# Edits to a minibinder against the sulfurtransferase TusA

The target is the sulfurtransferase TusA from Alphaproteobacteria.

Target sequence: MTTGTTLDLKGLKCPLPVLKTRKALTRLSSGEQLTVLTTDPMAEIDIPHFCNEQGHTLLEAERIEGGHRFVLTKGG

Starting binder sequence: GARAFFEFLLNELRSGRARKILFQFFDDESGRMSERMTRDGEPDDSAAPDDFDERAVGIYTLVGPNTIRATATLRDGDDVVSLTRIYRLLQ

A model of the two together, with the target as the first chain:
């Protein structure tokens, strides 16, 4: 299991969740895991799109109370 | 939710009261965030908390009848990340 970082973005509004996710990934190496917690409904659109666009692998996108939990691995 | 926020932006931009909507966000060391909105304005740090670490600016413009372009930048010291998104309201 790759050591993972958890990024708690609950309460933050678009475009902050995807911007902070992008920032967090610049500090990780390829294959490292990032877990992102969100309550902004736009994140469920933005984060999968960002992963696809930038070549990161979205492992999970799970609905949770009040939002979503995303698990992704840094590509490339 | 997201639909309500998106509809707010559409209504503001379609009305002609503003050509762009700008949101500014400040995030301090304690994790406290504050938010500022302007119409046709520029970024303004005068309302920022004295101890903020990060700032972000989101700019929303109308690019179609139900379509908004969002251009967003997050600055943390010398580190800058940005993105552009196109949002379209669907039935």
């Amino acid at each position: 299991m790759t050591t993972g970082t958890t990024l708690d973005l609950k309460g933050l509004k678009c475009p902050l969740p995807v911007l902070k996710t992008r920032k967090a990934l610049t500090r990780l190496s390829s294959g490292e895991q990032l877990t992102v917690l969100t309550t902004d409904p736009m994140a469920e659109i933005d984060i999968p799109h960002f992963c696809n666009e930038q070549g990161h692998t979205l492992l999970e996108a799970e609905r949770i109370e009040g939002g979503h939990r995303f698990v992704l691995t840094k590509g490339g | 939710g997201a639909r309500a926020f998106f509809e707010f932006l559409l209504n503001e931009l379609r009305s002609g009261r503003a050509r762009k909507i700008l949101f500014q966000f400040f995030d301090d060391e304690s994790g406290r965030m504050s938010e500022r909105m302007t119409r046709d304005g520029e970024p303004d740090d005068s309302a920022a908390p004295d101890d903020f670490d990060e700032r972000a600016v989101g700019i929303y413009t109308l690019v179609g009848p139900n379509t908004i372009r969002a251009t967003a930048t997050l600055r943390d010291g010398d580190d800058v990340v940005s993105l552009t998104r196109i949002y379209r309201l669907l039935q």

All structures and binding effects described here are computed predictions, and nothing has been measured.

## 1. Leucine 74 to tryptophan

The binder's Leu74 rests against target Leu19, Lys20 and Lys23. The mutant ranks worse, so the starting sequence remains the working design. No reliable binding pose emerges; the indole ring is probably too bulky for this spot.

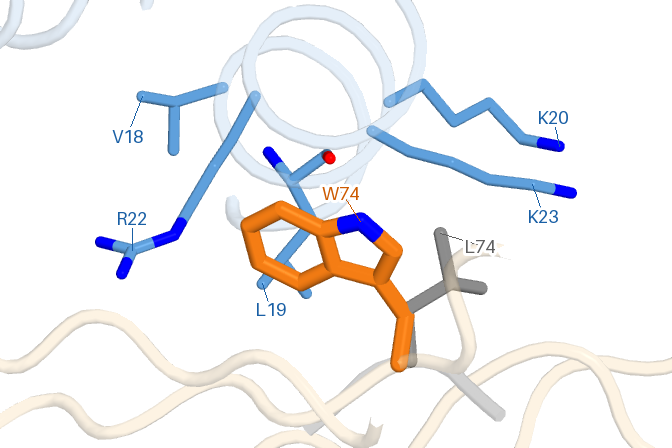
Leucine 74 (gray) to tryptophan (orange), overlaid on the earlier pose, with target Leu19, Lys20 and Lys23 in blue. Only one of the repeated predictions is pictured each time, with dashes for its possible hydrogen bonds; a bond that most other predictions lack is treated as absent in the text.

## 2. Glutamate 35 to alanine, tyrosine 87 to valine

Binder Glu35 forms a salt bridge with target Lys13, while Tyr87 touches target Cys14 and Met42 and hydrogen-bonds to Asp46. Together, the edits are predicted to diminish binding. The pose is uncertain, but neither short replacement can supply the original polar interaction.

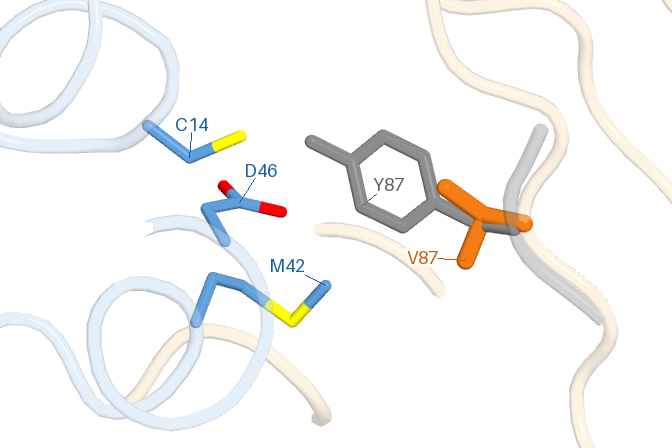
Tyrosine 87 to valine, overlaid on the earlier pose beside target Cys14, Met42 and Asp46.

## 3. Alanine 2 to leucine, serine 82 to threonine, leucine 83 to isoleucine

Ala2 meets target Pro41 and Met42, Ser82 makes a backbone hydrogen bond with target Arg22, and Leu83 touches target Val18 and Leu19. The mutant ranks about the same and is set aside. Leu2 adds target Ile45 and Ile83 adds target Arg22 and Phe50, but Thr82 loses the hydrogen bond, perhaps offsetting those gains.

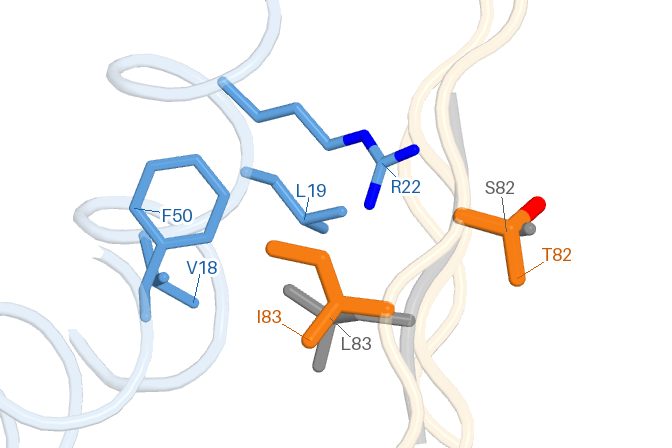
Leucine 83 to isoleucine and serine 82 to threonine, with target Val18, Leu19, Arg22 and Phe50.

## 4. Aspartate 27 to isoleucine, aspartate 79 to glutamate

Asp27, on the binder's first strand, pairs with target Lys20; Asp79, on the fifth, has no lasting partner. This mutant is predicted to bind far more tightly and becomes the working design.

Ile27 lies against target Leu16, and the longer Glu79 reaches target Arg27. Binder Phe6, Met33 and Leu83 also gain contacts. Covering a hydrophobic residue and forming a new salt bridge may both help, though their contributions cannot be separated here.

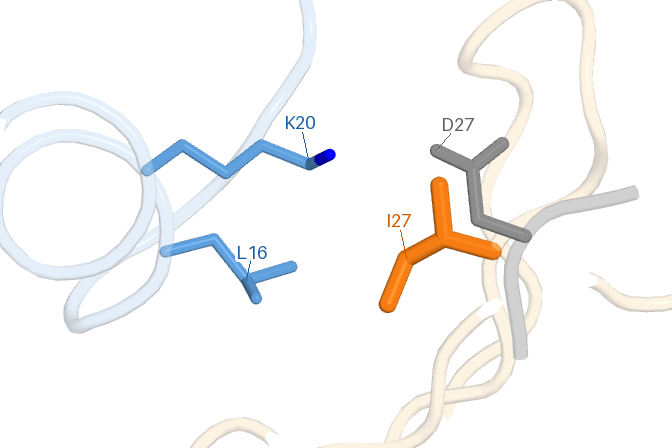
Aspartate 27 to isoleucine, with target Leu16 and Lys20.

## 5. Arginine 85 to methionine

Binder Arg85 leans on target His49 and pairs with target Glu53. Methionine ranks worse. It touches target Val18, Asp46, His49 and Phe50, but this broader packing apparently cannot replace a positive charge near acidic residues.

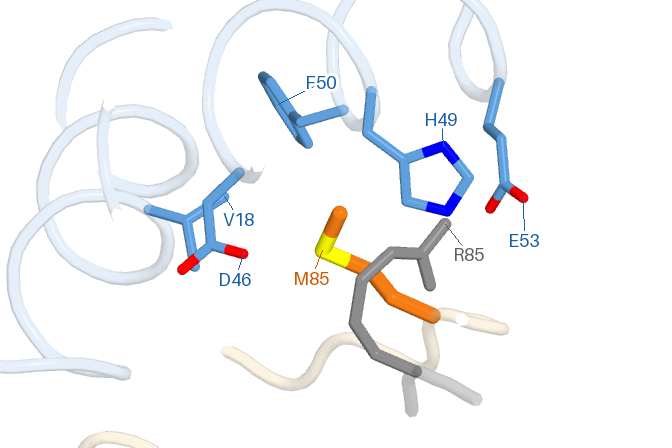
Arginine 85 to methionine, with target Asp46, His49 and Glu53.

## 6. Isoleucine 27 to glutamate

Binder Ile27 covers target Leu16. The edit is predicted to be severely damaging, and the binder can no longer be placed reliably. Together with the earlier aspartate, this suggests that nonpolar contact matters more here than an acid for target Lys20.

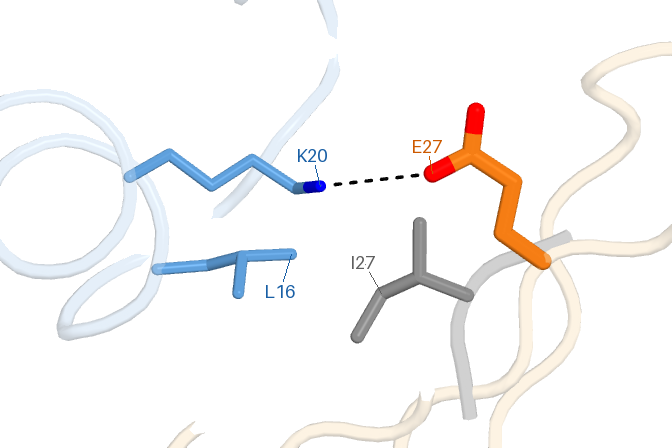
Isoleucine 27 to glutamate, with target Leu16 and Lys20.

## 7. Phenylalanine 5 to threonine, leucine 74 to tyrosine, leucine 83 to tryptophan

Phe5 touches target Met42, and both leucines meet the target helix around Leu19. The combination ranks far worse, with no dependable pose. The larger rings may crowd that helix, although shrinking residue 5 could also contribute.

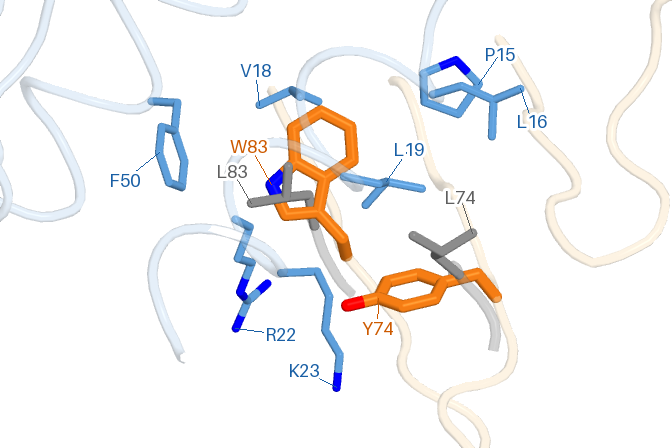
Leucine 83 to tryptophan and leucine 74 to tyrosine, with target Val18, Leu19, Arg22 and Lys23.

## 8. Isoleucine 27 to methionine, leucine 74 to threonine, arginine 85 to tryptophan

Ile27 contacts target Leu16, Leu74 target Leu19 and Lys20, and Arg85 target His49 and Glu53. Much weaker binding is predicted. Without a trustworthy pose, reduced packing at 74 and lost charge at 85 are only plausible causes.

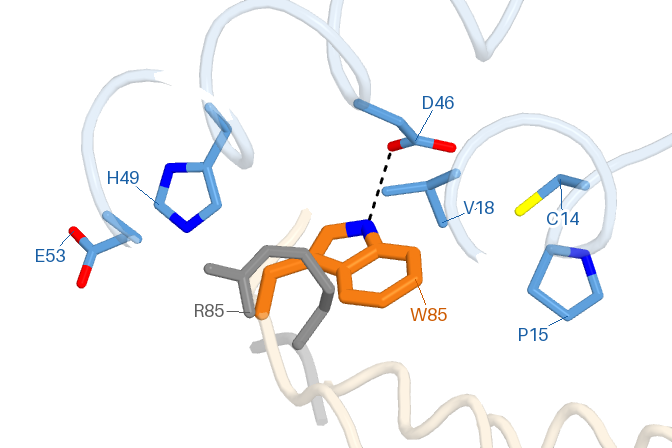
Arginine 85 to tryptophan, with target Asp46, His49 and Glu53.

## 9. Alanine 2 to isoleucine, glutamate 35 to alanine, tyrosine 87 to tryptophan

Ala2 sits by target Pro41 and Met42, Glu35 pairs with target Lys13, and Tyr87 hydrogen-bonds to target Asp46. The mutant ranks far worse. Ile2 finds no new partner, both polar links vanish, and binder Phe6 and Leu83 lose contacts. These losses probably outweigh a new bridge from Arg85 to target Asp46.

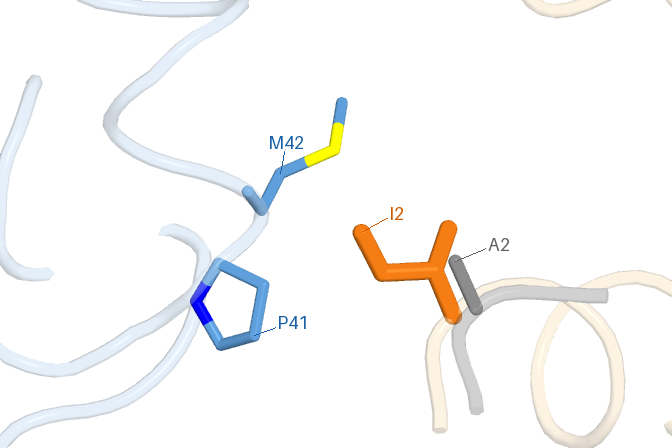
Alanine 2 to isoleucine beside target Pro41 and Met42, with the old binder overlaid on the new pose.

## 10. Glycine 1 to serine, aspartate 53 to lysine, glycine 58 to alanine

Gly1 grazes target Pro41, Gly58 grazes target Pro15, and binder Asp53 has no stable contact. The edits are predicted to boost binding, and all join the working design.

Ala58 now sits against target Pro15, and binder Arg85 switches its salt bridge from target Glu53 to Asp46. Ser1 changes little, while Lys53 approaches the similarly charged target Lys23. The new methyl at 58 may fill a small gap, but no mutant isolates it.

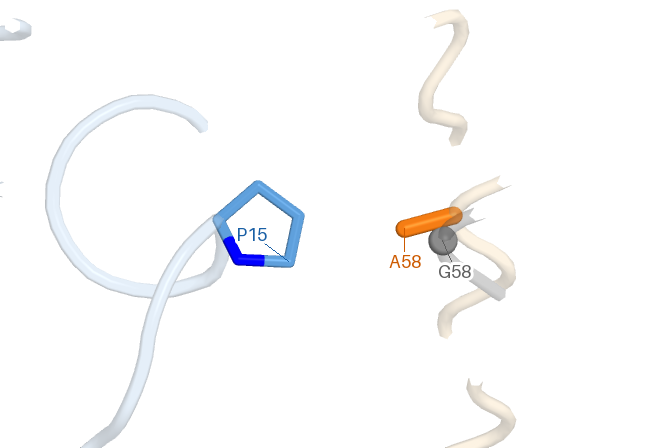
Glycine 58 to alanine, with target Pro15.

## 11. Alanine 2 to methionine, glutamate 79 to tyrosine

Ala2 touches target Met42, and Glu79 pairs with target Arg27. This mutant is predicted to bind more weakly. Met2 adds target Pro41 and Ile45, but Tyr79 holds no steady contact, so the lost salt bridge may be the greater effect.

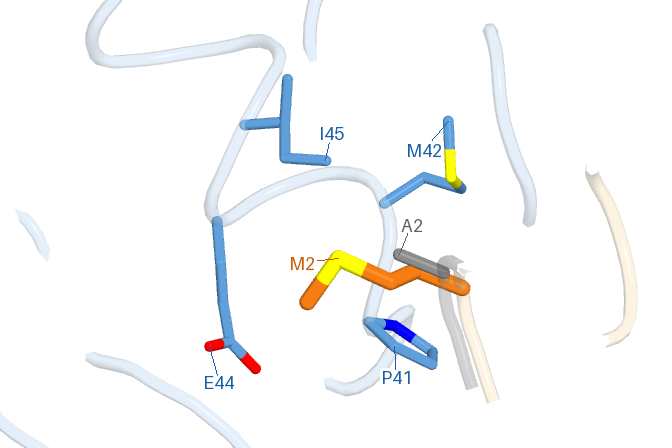
Alanine 2 to methionine, with target Pro41, Met42 and Ile45.

## 12. Glutamate 35 to glutamine, aspartate 76 to proline, leucine 83 to isoleucine

The two acids pair with target Lys13 and Lys23, respectively; Leu83 meets target Val18, Leu19, Arg22 and Phe50. The result ranks far worse. Both salt bridges disappear, and Ile83 retains only target Leu19. Since Ile83 appears tolerated in mutant 3, the lost charges, or proline distorting its strand, seem likelier causes.

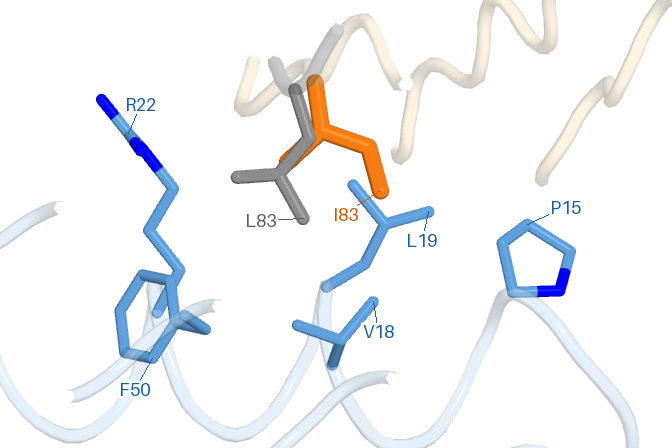
Leucine 83 to isoleucine, with target Val18, Leu19, Arg22 and Phe50.

## 13. Serine 1 to glutamine, phenylalanine 25 to leucine, arginine 85 to tyrosine

Ser1 brushes target Pro41, Phe25 covers target Pro15 and Leu16, and Arg85 bonds with target Asp46 and His49. The edits are predicted to diminish binding sharply. Gln1 and Leu25 keep the same partners, whereas Tyr85 makes only glancing contacts, which again suggests that the arginine matters.

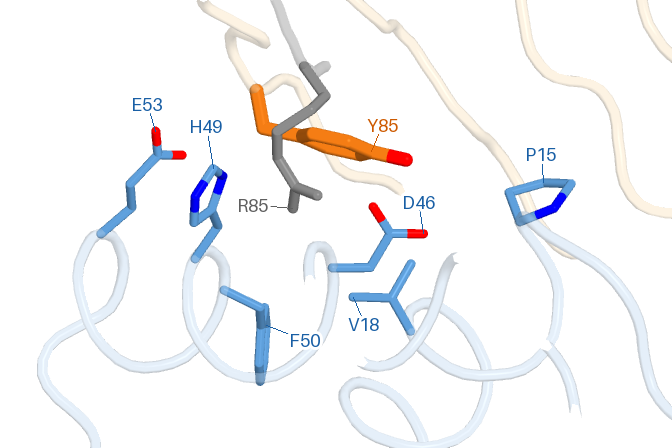
Arginine 85 to tyrosine, with target Pro15, Val18, Asp46 and His49.

## 14. Alanine 72 to isoleucine, glutamate 79 to arginine, leucine 83 to lysine

Ala72 fits against target Pro15 and Leu19, Glu79 pairs with target Arg27, and Leu83 covers the patch around target Val18. This mutant ranks far worse, and its pose is unresolved. Crowding at 72, repulsion at 79 and a buried charge at 83 are all possible.

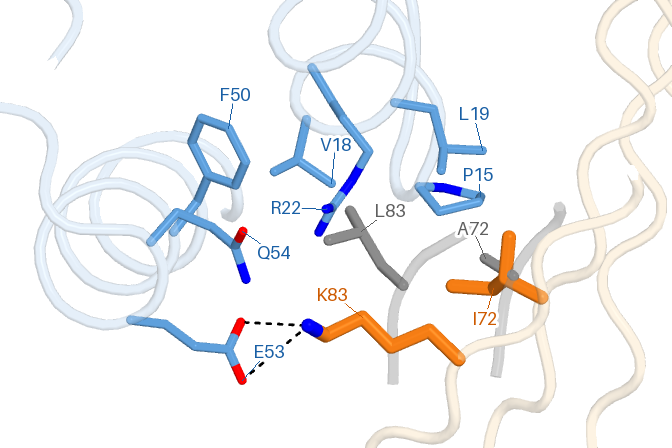
Leucine 83 to lysine and alanine 72 to isoleucine, with target Pro15, Val18, Leu19 and Arg22.

## 15. Glutamate 54 to aspartate, alanine 58 to arginine

On the binder's third strand, Glu54 bridges target Lys20 and Lys23, and Ala58 meets target Pro15. The pair is predicted to be highly damaging. No convincing pose results; arginine may not fit, and aspartate may fall short of the lysines.

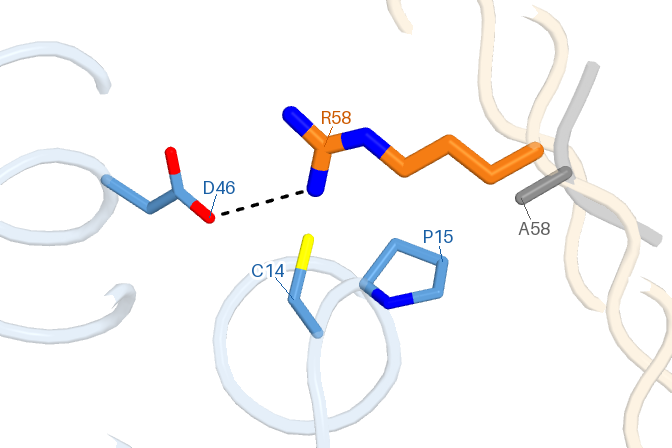
Alanine 58 to arginine, with target Cys14, Pro15 and Asp46.

## 16. Phenylalanine 6 to leucine

Phe6, in the binder's helix, only skims target Met42. Leucine is predicted to be advantageous and enters the working design. It settles against that methionine, probably because its smaller, branched shape fits better than a rigid ring.

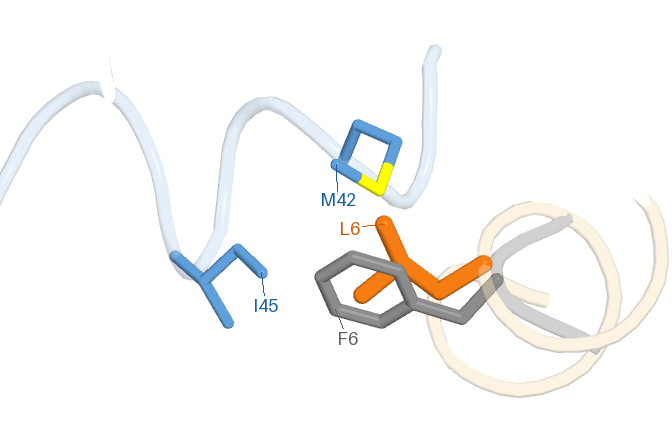
Phenylalanine 6 to leucine, with target Met42 and Ile45.

## 17. Phenylalanine 5 to methionine, alanine 56 to methionine

Phe5 rests on target Met42, and Ala56 lightly touches target Leu16 and Leu19. The mutant ranks far worse. Met5 keeps its partner, while Met56 reaches target Leu12, Leu16 and Lys20. Nearby contacts rearrange, with Phe25 losing target Pro15 and Ile27 losing target Leu16, so the longer residue 56 may displace useful packing.

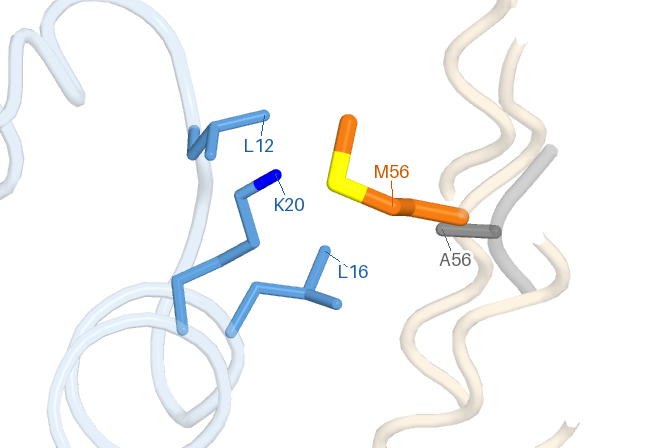
Alanine 56 to methionine beside target Leu12, Leu16 and Lys20, with the old binder overlaid on the new pose.

## 18. Lysine 53 to glutamine

Binder Lys53 lies near target Lys23. The edit is predicted to be tolerated, with essentially no change, and the working design keeps lysine. Gln53 has no lasting contact, suggesting that the repulsion it removes costs little.

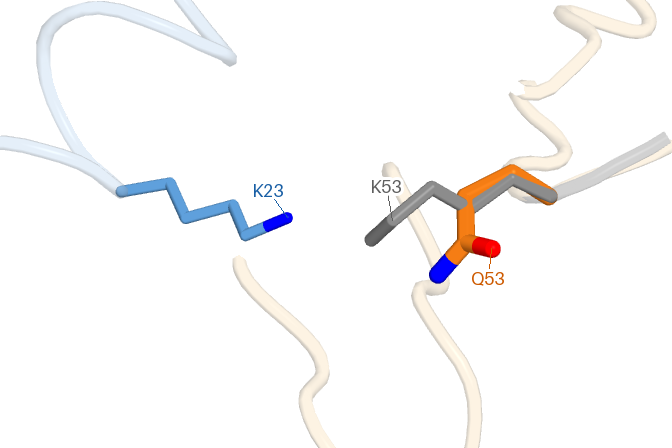
Lysine 53 to glutamine, with target Lys23.

## 19. Phenylalanine 5 to threonine, leucine 74 to aspartate, tyrosine 87 to phenylalanine

Phe5 touches target Met42, Leu74 meets target Leu19 and Lys20, and Tyr87 hydrogen-bonds to target Asp46. The mutant is predicted to bind far more weakly. Thr5 and Phe87 keep their packing partners, but the hydrogen bond is gone. Asp74 pairs with target Lys20, while binder Glu54, Asp76 and Val81 lose interactions with target Lys23. A charge against target Leu19 and the missing hydroxyl may both be costly.

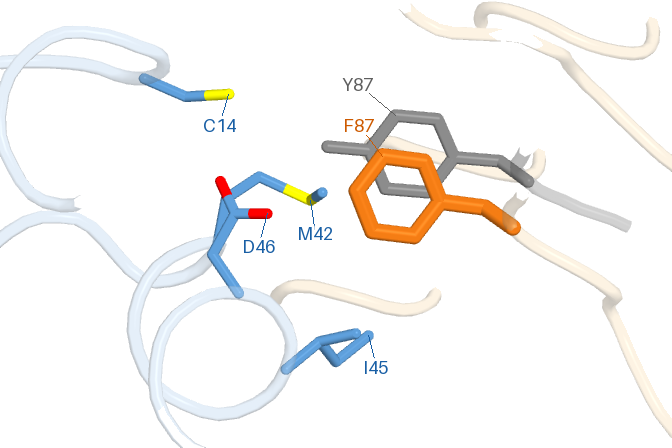
Tyrosine 87 to phenylalanine, with target Met42, Ile45 and Asp46.

## The final design

The best design overall is mutant 16, which ranks far better than the start and has a confidently predicted interface. It carries glycine 1 to serine, phenylalanine 6 to leucine, aspartate 27 to isoleucine, aspartate 53 to lysine, glycine 58 to alanine and aspartate 79 to glutamate.

Final sequence: SARAFLEFLLNELRSGRARKILFQFFIDESGRMSERMTRDGEPDDSAAPDDFKERAVAIYTLVGPNTIRATATLRDGDEVVSLTRIYRLLQ

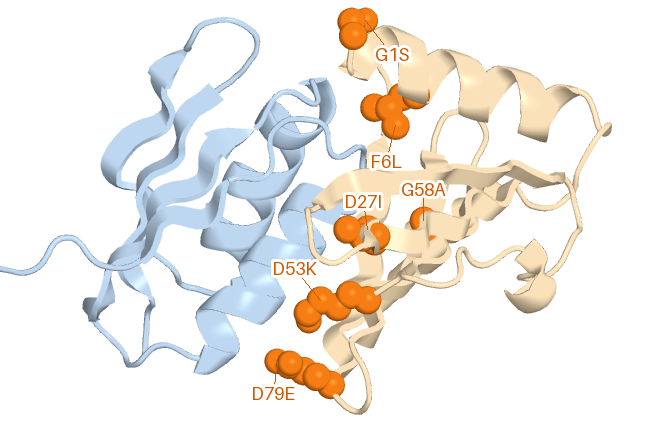
The final complex, with the target pale blue, the binder pale orange and side chains that differ from the start as orange spheres.

## What TusA wants from a binder

The predictions favor a closely fitted hydrophobic surface over target Pro15, Leu16, Val18 and Leu19. Binder Phe25, Ile27, Leu74 and Leu83 supply the larger side chains, with small alanines at 56, 58 and 72. On the binder's helix, Ala2, Phe5 and Leu6 meet target Met42, and leucine is preferred to phenylalanine at 6.

Around this center, they favor complementary charges. Binder Glu35, Glu54, Asp76 and Glu79 face target Lys13, Lys20, Lys23 and Arg27, while binder Arg85 and the Tyr87 hydroxyl engage target Asp46. Single edits support the choices at 6, 27, 74 and 85; the others rest on modelled contacts and combined edits.

The predictions argue against bulky or charged replacements in the hydrophobic center, an acid at 27, and giving up the surrounding polar links merely to touch more of the target.